# Minibinder interface with a tol-pal system-associated acyl-CoA thioesterase

## The starting design

The starting design, a 69-residue minibinder, laid a β-sheet and a helix against the tol-pal system-associated acyl-CoA thioesterase of Alphaproteobacteria. Its first strand paired with the target's backbone at Leu104, Ala155 and Leu157. The sheet's face covered target Ala148, Ala151 and Pro152, while the helix rested near target Gln168 and Leu171. All structures were computed, and each mutation's effect was deduced from a structure predictor's rating of the interface, not measured.

Target sequence: MAKAMTESVPAAADGEGRIDGDRHLFDLRVYWEDTDAGGIVYHANYLRFFERARSDLLTCLGIRQQALLRDKGLAFAVTGMNLRFRRPAKLEDRLTVATRLEALGGASMTLDQTALRGGAEVLVQAQVRAALIDRDGRPRRLPDHISAAFAPVAATLSPNSSQISDTQQMLRRGHGN

Starting binder sequence: PKMEVRLAVIEDRGERRIYLVIKIGRVIYVYDLTKKGVFLILPNGEVKKLSKEEAKEKRQEALDWLRSQ

Folding the sequences together gives this model.
């Protein structure tokens, strides 16, 4: 039998962040352009930090935004955001944006994003709603492969006897197609 | 590289969809356990739907993994 001689392990996604547990983590540093004259991050600039993290998340999940737009005429668009500002970030702070999938709808998703200082101190929390839209701005149903691509940042199924048993039963049954 | 395996759940319009997530270093494989068929999502964005035989094998692997927990 010839060895599996030419199939290498598929290349990892080339995002700058990382998946750790059920979250995507994206590191950044606060520069003067992010701050007011006193060196405090201006509230609107957290939206930019969160957007960069979402873009990196998609890269880490193998979702190529330019290809999606070019080949399918589809793009994700933010349709709503709620933020809570708990503590300010300051010039030269090192932040981590943690992103997790909260929920899917047919054409939309809700993401939880948190800006952390030092990996643990919560500065800003956001709930972000996004939708997949076509070139006319109409919502389009998430293809199953896109929905599945978010599983790495979805919540872990908590082990309890009924949930584990139901999963095991489903796996043992197999589905006919 | 270290292999990490977990079951993930997504709330989708009031339904729970369950995925087996396998991470080997920076490479992540995702198996959709609630829809017809099982598919593999490669880190490069490529999606492969598994045949019935491949899906049966992967289901057995997932069951063995669950029993080892």
């Amino acid at each position: 039998m010839a060895k599996a001689m030419t199939e290498s392990v598929p290349a990892a996604a080339d995002g700058e962040g990382r998946i750790d547990g059920d979250r995507h983590l994206f590191d950044l540093r606060v520069y003067w352009e992010d701050t007011d004259a006193g060196g405090i991050v201006y509230h609107a600039n957290y939206l930019r930090f969160f957007e960069r993290a979402r873009s990196d998340l998609l890269t880490c999940l193998g979702i190529r935004q330019q290809a999606l737009l070019r080949d399918k005429g589809l793009a994700f668009a933010v349709t709503g955001m709620n933020l809570r500002f708990r503590r300010p970030a300051k010039l030269e702070d090192r932040l981590t944006v943690a992103t997790r999938l909260e929920a899917l709808g047919g054409a939309s998703m809700t993401l939880d994003q948190t800006a952390l200082r030092g990996g643990a101190e919560v500065l800003v929390q956001a709930q972000v709603r996004a939708a997949l839209i076509d070139r006319d701005g109409r919502p389009r149903r998430l293809p199953d492969h896109i929905s599945a691509a978010f599983a790495p940042v979805a919540a872990t199924l908590s082990p309890n006897s009924s949930q584990i048993s139901d999963t095991q039963q489903m796996l043992r049954r197999g589905h006919g197609n | 590289p270290k292999m990490e395996v977990r079951l993930a759940v997504i709330e989708d319009r009031g339904e729970r969809r369950i995925y087996l997530v396998i991470k080997i270093g920076r490479v992540i494989y995702v198996y959709d356990l609630t829809k017809k068929g099982v598919f593999l999502i490669l880190p490069n964005g490529e999606v492969k739907k598994l045949s019935k035989e491949e899906a049966k094998e992967k289901r057995q692997e997932a069951l063995d993994w669950l029993r080892s927990q």

## Strands and connecting loops

The first candidate mutated binder Val9 to Thr, Asn44 to Ser and Glu46 to Ser. Predicted binding was improved, and all three were kept. Thr9 preserved the backbone pairing with target Ala155 and the packing on Leu157, while Ser44 only grazed the target. Ser46 formed a new backbone hydrogen bond with target Gly62, a plausible but unisolated source of the gain.

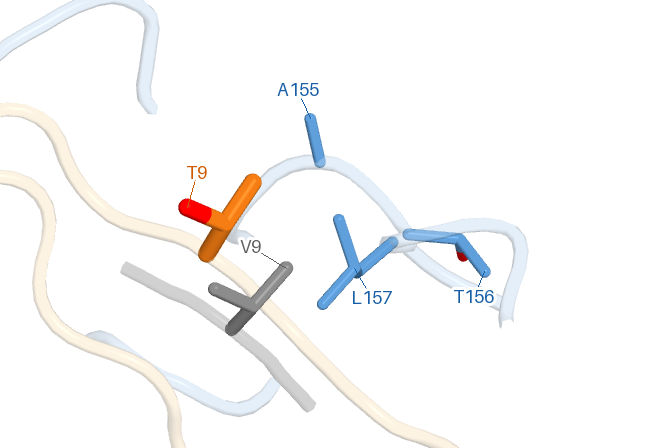
Val9 to Thr beside target Ala155, Thr156 and Leu157, with the old side chain gray, the new one orange and target residues blue. These views use one predicted model apiece and draw its polar contacts as dashes; the text follows the consensus of the predictions, so the two can differ.

Leu33 to Tyr with Ser46 to Asp was predicted to impair binding relative to the best design so far. Tyr33 met target Met170 as leucine had, but Asp46 lost the backbone bond to target Gly62, which may explain the decline.

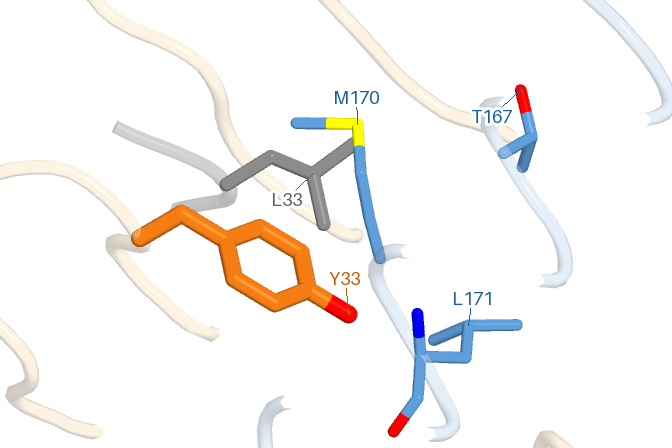
Leu33 to Tyr near target Thr167, Met170 and Leu171.

With Asp12 to Lys, Ile41 to Val and Lys49 to Arg, predicted affinity increased greatly, and the set was carried forward. The binder shifted. Where aspartate had made little contact, Lys12 packed on target Leu104, hydrogen-bonded to Ser147 and formed a salt bridge with Asp144. Val41 gave up packing on target Leu61, Ala149 and Pro152, and position 49 remained clear of the interface. A long, positive side chain presumably suited the acidic neighbor, although its effect was not separated from the others.

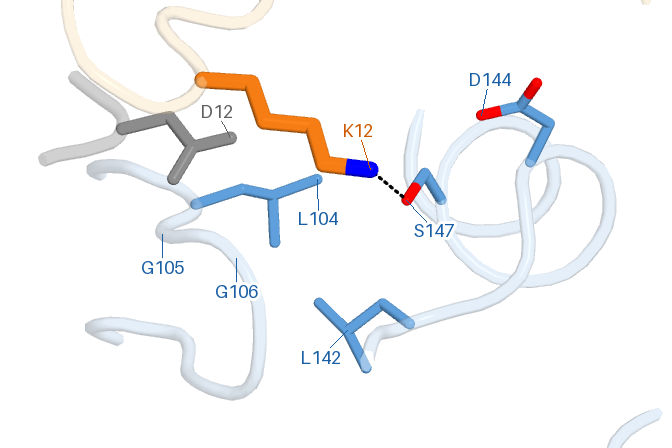
Asp12 to Lys among target Leu104, Asp144 and Ser147.

Val41 to Lys and Leu42 to His were together predicted to destabilize the complex severely. Neither residue at 41 made lasting contact. Leu42 had packed on target Leu61, Ala149 and Pro152, whereas His42 kept only Leu61, suggesting a poorer match to this nonpolar patch.

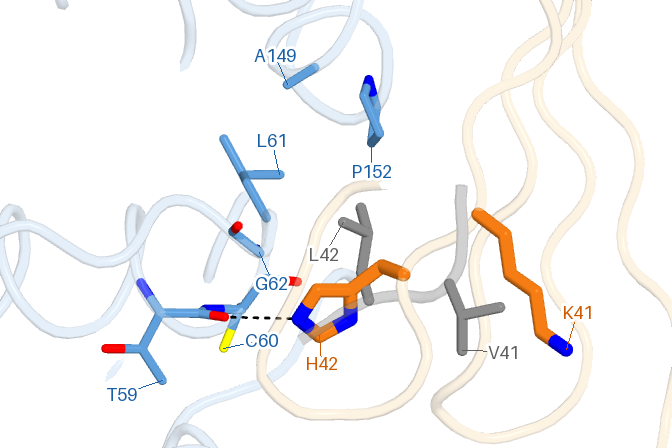
Leu42 to His and Val41 to Lys near target Leu61, Ala149 and Pro152.

## The second strand and the helix terminus

Tyr19 to Phe, on its own, sharply reduced predicted binding. The ring still lay on target Ala148 and Ala151, but binder Lys12 and Arg17 lost their salt bridges to target Asp144. The hydroxyl may have supported that arrangement indirectly, since it had no identified bond to the target.

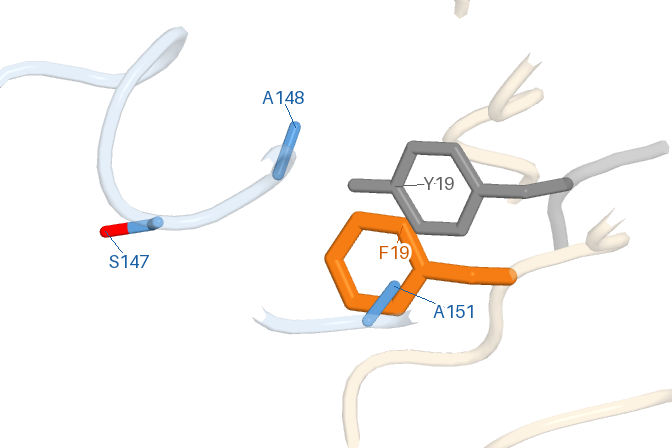
Tyr19 to Phe beside target Ser147, Ala148 and Ala151.

A candidate combining Tyr19 to Leu, Lys23 to Ser and Gln69 to Trp was far inferior by the score. The binder could not be placed reliably. The replaced residues had contacted the target at Ala148 and Ala151, at Ile19, and at Pro159, respectively. Given the phenylalanine result, removing the tyrosine probably contributed.

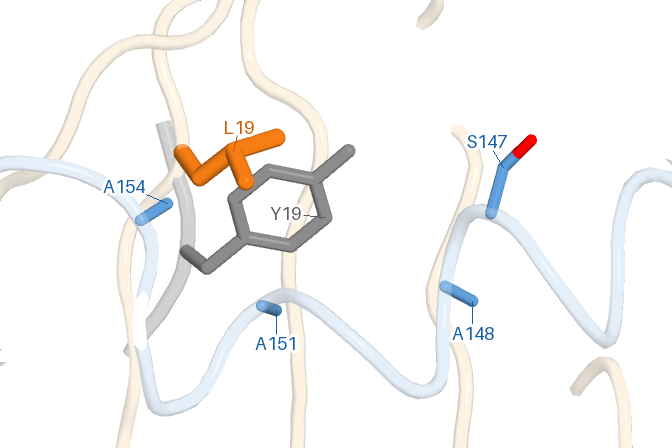
Tyr19 to Leu near target Ala148, Ala151 and Ala154.

Predicted affinity decreased steeply with Arg16 to His, Arg26 to Leu and Leu66 to Pro. The binder moved, and these positions lost their respective contacts with target Gln163, the Gly17 backbone and Ile164. Leucine's side chain cannot donate a hydrogen bond, and proline may have disrupted the end of the helix.

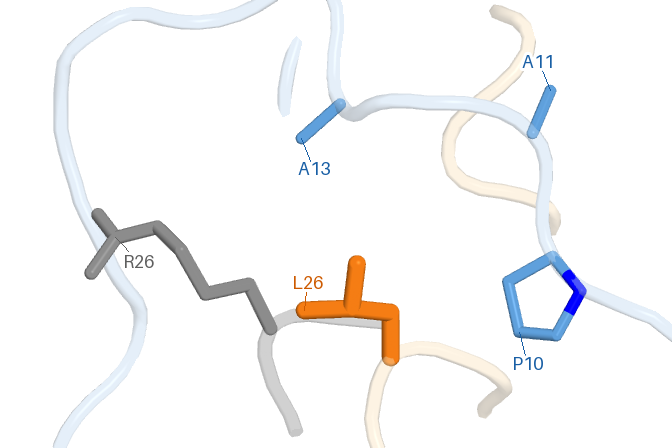
Arg26 to Leu near target Pro10, Ala11 and Ala13, with the old binder superposed on the new pose.

Ala62 to Ser plus Gln69 to Arg was predicted to impair binding greatly. Position 62 only brushed target Leu171 in either form. Arg69 lost glutamine's packing on target Pro159, and the salt bridge from binder Lys12 to target Asp144 disappeared. These changes only partly account for so large a decline.

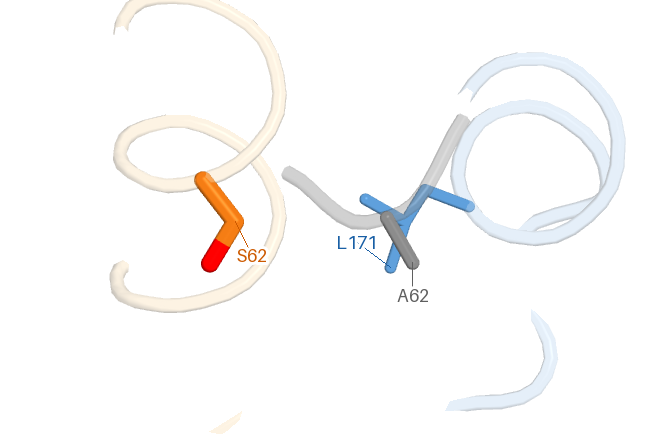
Ala62 to Ser beside target Leu171, with the old binder superposed on the new pose.

## The sheet face and its margins

Tyr29 to Arg and Glu61 to Ile were predicted to stabilize the complex, and both entered the best design so far. Arg29 came within grazing distance of target Val9 and Pro10, while position 61 stayed off the interface. Elsewhere, binder Val30, Val41 and Pro43 gained packing on target Ala151, Ala148 and Gly62, respectively, although binder Glu11 lost its pairing with target Leu104. The benefit was probably indirect.

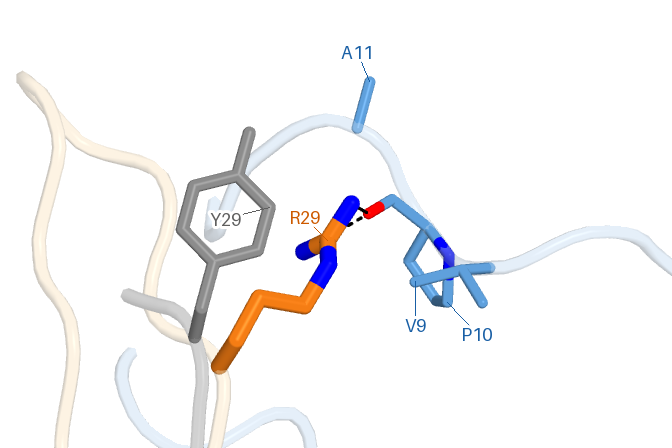
Tyr29 to Arg near target Val9, Pro10 and Ala11.

Mutating Ile10 to Asn, Val21 to Lys and Gln69 to Phe greatly reduced predicted binding. No dependable pose emerged. Ile10 had rested on target Leu101, Leu104 and Ala154, and Val21 on target Ala151 and Pro152, while Gln69 had by then only skimmed the target. Polar groups on those hydrophobic surfaces were a likely cause, because burying them costs their hydration.

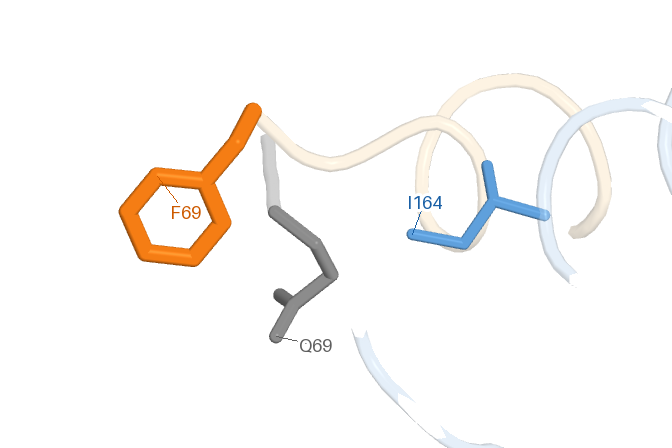
Gln69 to Phe near target Ile164, with the variant superposed on the earlier pose.

Arg16 to Glu, Leu40 to Val and Arg49 to Lys left predicted binding essentially unchanged and were not retained. Glu16 turned a marginal contact with target Gln163 into a hydrogen bond, Val40 reached target His145, and position 49 again had no partner. Packing lost by binder Arg6 and Pro43 may have offset these gains.

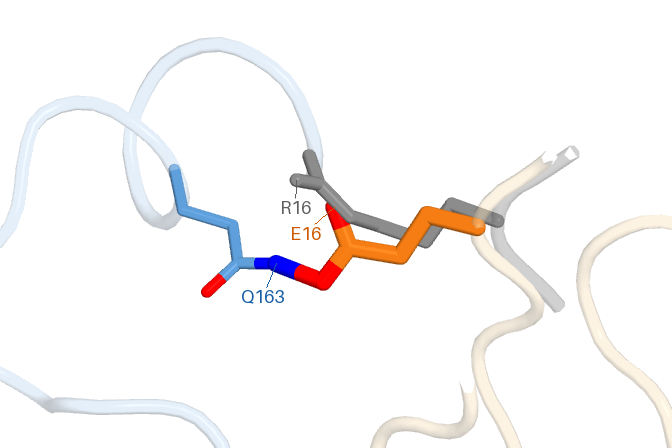
Arg16 to Glu beside target Gln163.

The candidate bearing Ala8 to Ile, Ile10 to Arg and Arg26 to Gln was predicted to destabilize the complex strongly. Its placement was uncertain. Ala8 had packed on target Ala151, and Arg26 had only skirted target Ala12 and Ala13. As before, a polar residue at 10 may have clashed chemically with the target's leucines, though bulk at 8 could also have contributed.

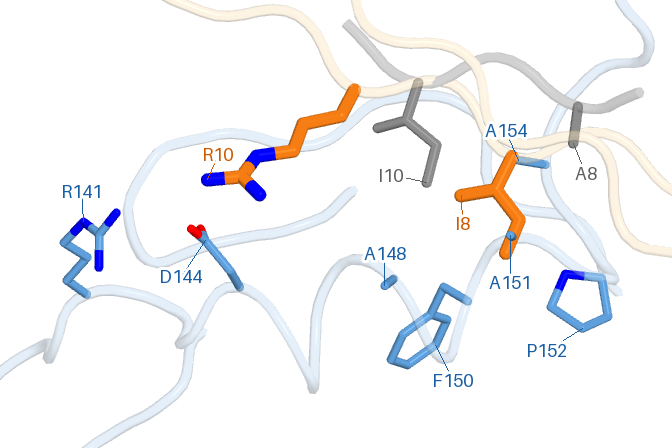
Ile10 to Arg and Ala8 to Ile near target Ala148, Ala151 and Ala154, with the variant superposed on the earlier pose.

Glu11 to Leu with Lys23 to Asp was much inferior by the score. Position 11 stayed marginal to target Leu104. Asp23 hardly reached target Ile19, on which lysine had packed, so the shorter, acidic side chain may have been the liability.

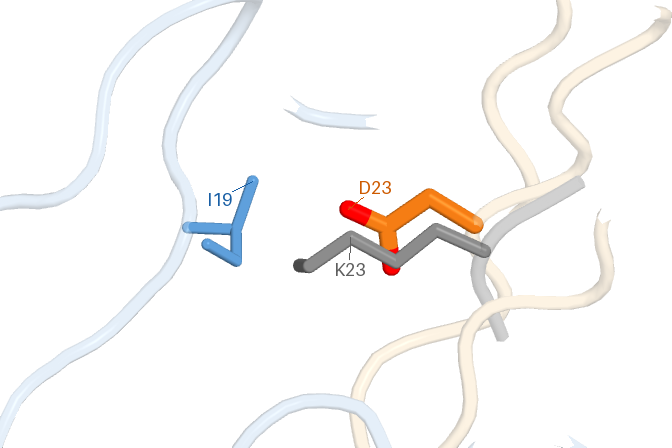
Lys23 to Asp beside target Ile19.

Arg29 to Phe, Gly37 to Leu and Leu42 to Met produced a large decrease in predicted affinity. All three sites were peripheral before and after, yet the binder shifted, losing the packing of its Leu7 on target Leu157 and its Ala8 on target Ala151. Replacing a flexible loop glycine might have strained the fold, but the contacts did not identify a cause.

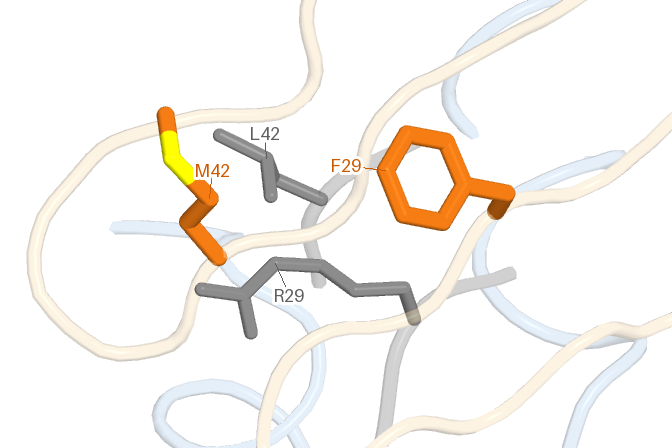
Leu42 to Met and Arg29 to Phe, with the old binder superposed on the new pose and no target residue near enough to draw.

## The helix face and the first strand

The single mutation Arg59 to Leu was predicted to improve binding and was adopted. Arginine had packed on target Leu171, Gly174 and His175, and leucine exchanged Gly174 for Met170. Binder Ala55, Leu63 and Leu66 also found new contacts while some others lapsed. A compact nonpolar side chain apparently suited the target's methionine and leucine better than a charged one.

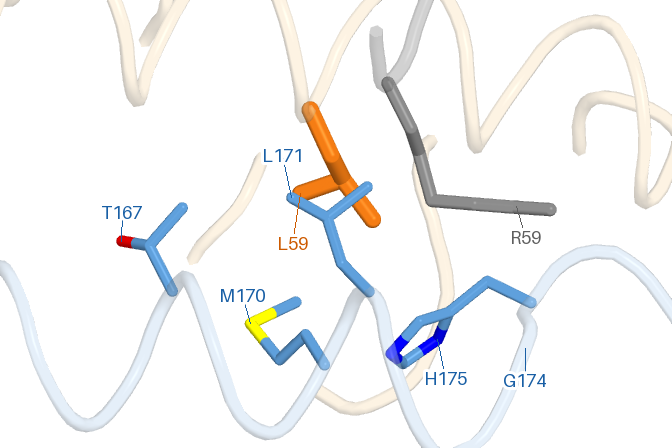
Arg59 to Leu against target Met170, Leu171 and His175.

With Ala8 to Lys, Thr9 to Ser and Tyr19 to His, predicted binding was reduced. Lys8 gained a salt bridge to target Asp22 and hydrogen bonds to Gly21, Pro152, Ala154 and Thr156. However, binder Arg6 lost its hold on target Asp22, Ala151 and Pro152, suggesting that the two competed for one site. Ser9 stopped packing on target Leu157. His19 kept tyrosine's contacts, but so had phenylalanine, so it too may have contributed.

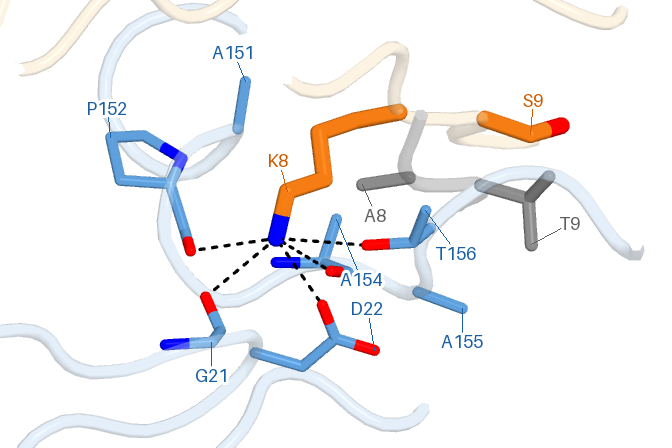
Ala8 to Lys and Thr9 to Ser near target Asp22, Ala154 and Thr156.

## The final design

The candidate that introduced Leu59 was the best overall, far superior to the start by the score and with a confidently predicted interface. It also carried Thr9, Lys12, Arg29, Val41, Ser44, Ser46, Arg49 and Ile61.

Final binder sequence: PKMEVRLATIEKRGERRIYLVIKIGRVIRVYDLTKKGVFLVLPSGSVKRLSKEEAKEKLQIALDWLRSQ

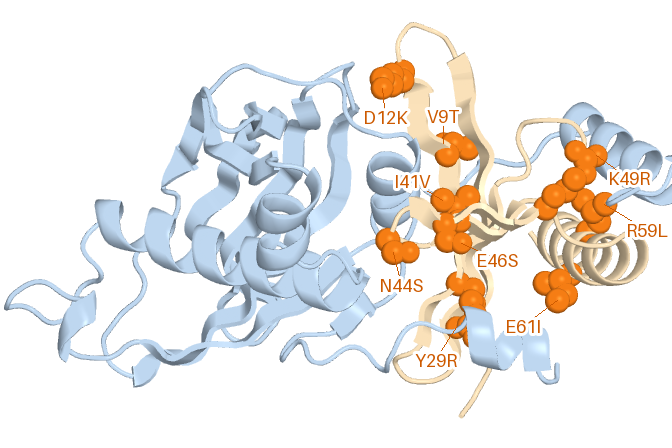
The final complex, with the target pale blue, the binder pale orange and side chains that differ from the start as orange spheres.

## What the target favors

The predictions favored a binder strand paired with target Ala155 and Leu157, with Arg6 hydrogen-bonding to the target backbone at Ala151, Pro152 and Ala154. Beside it, they favored hydrophobic binder residues: Ile10 on target Leu101 and Leu104, and Val21, Ile28 and Val30 around target Pro152. Binder Lys23 supplied the reach to target Ile19, and Leu59, Leu63 and Leu66 covered the target's helix from Gln163 to Leu171. The single-mutation evidence supported tyrosine over phenylalanine at 19 and leucine over arginine at 59.

Binder Lys12 arrived with the largest predicted gain, but its salt bridge was absent from the final model, where it lay near the like-charged target Arg141. The backbone bond from binder Ser46 was also gone, so neither contact appeared indispensable.

Largely on the evidence of combined mutations, the predictions disfavored polar residues at binder positions 10 and 21, short side chains at 23, proline at 66 and a positive residue at 8 that could compete with Arg6.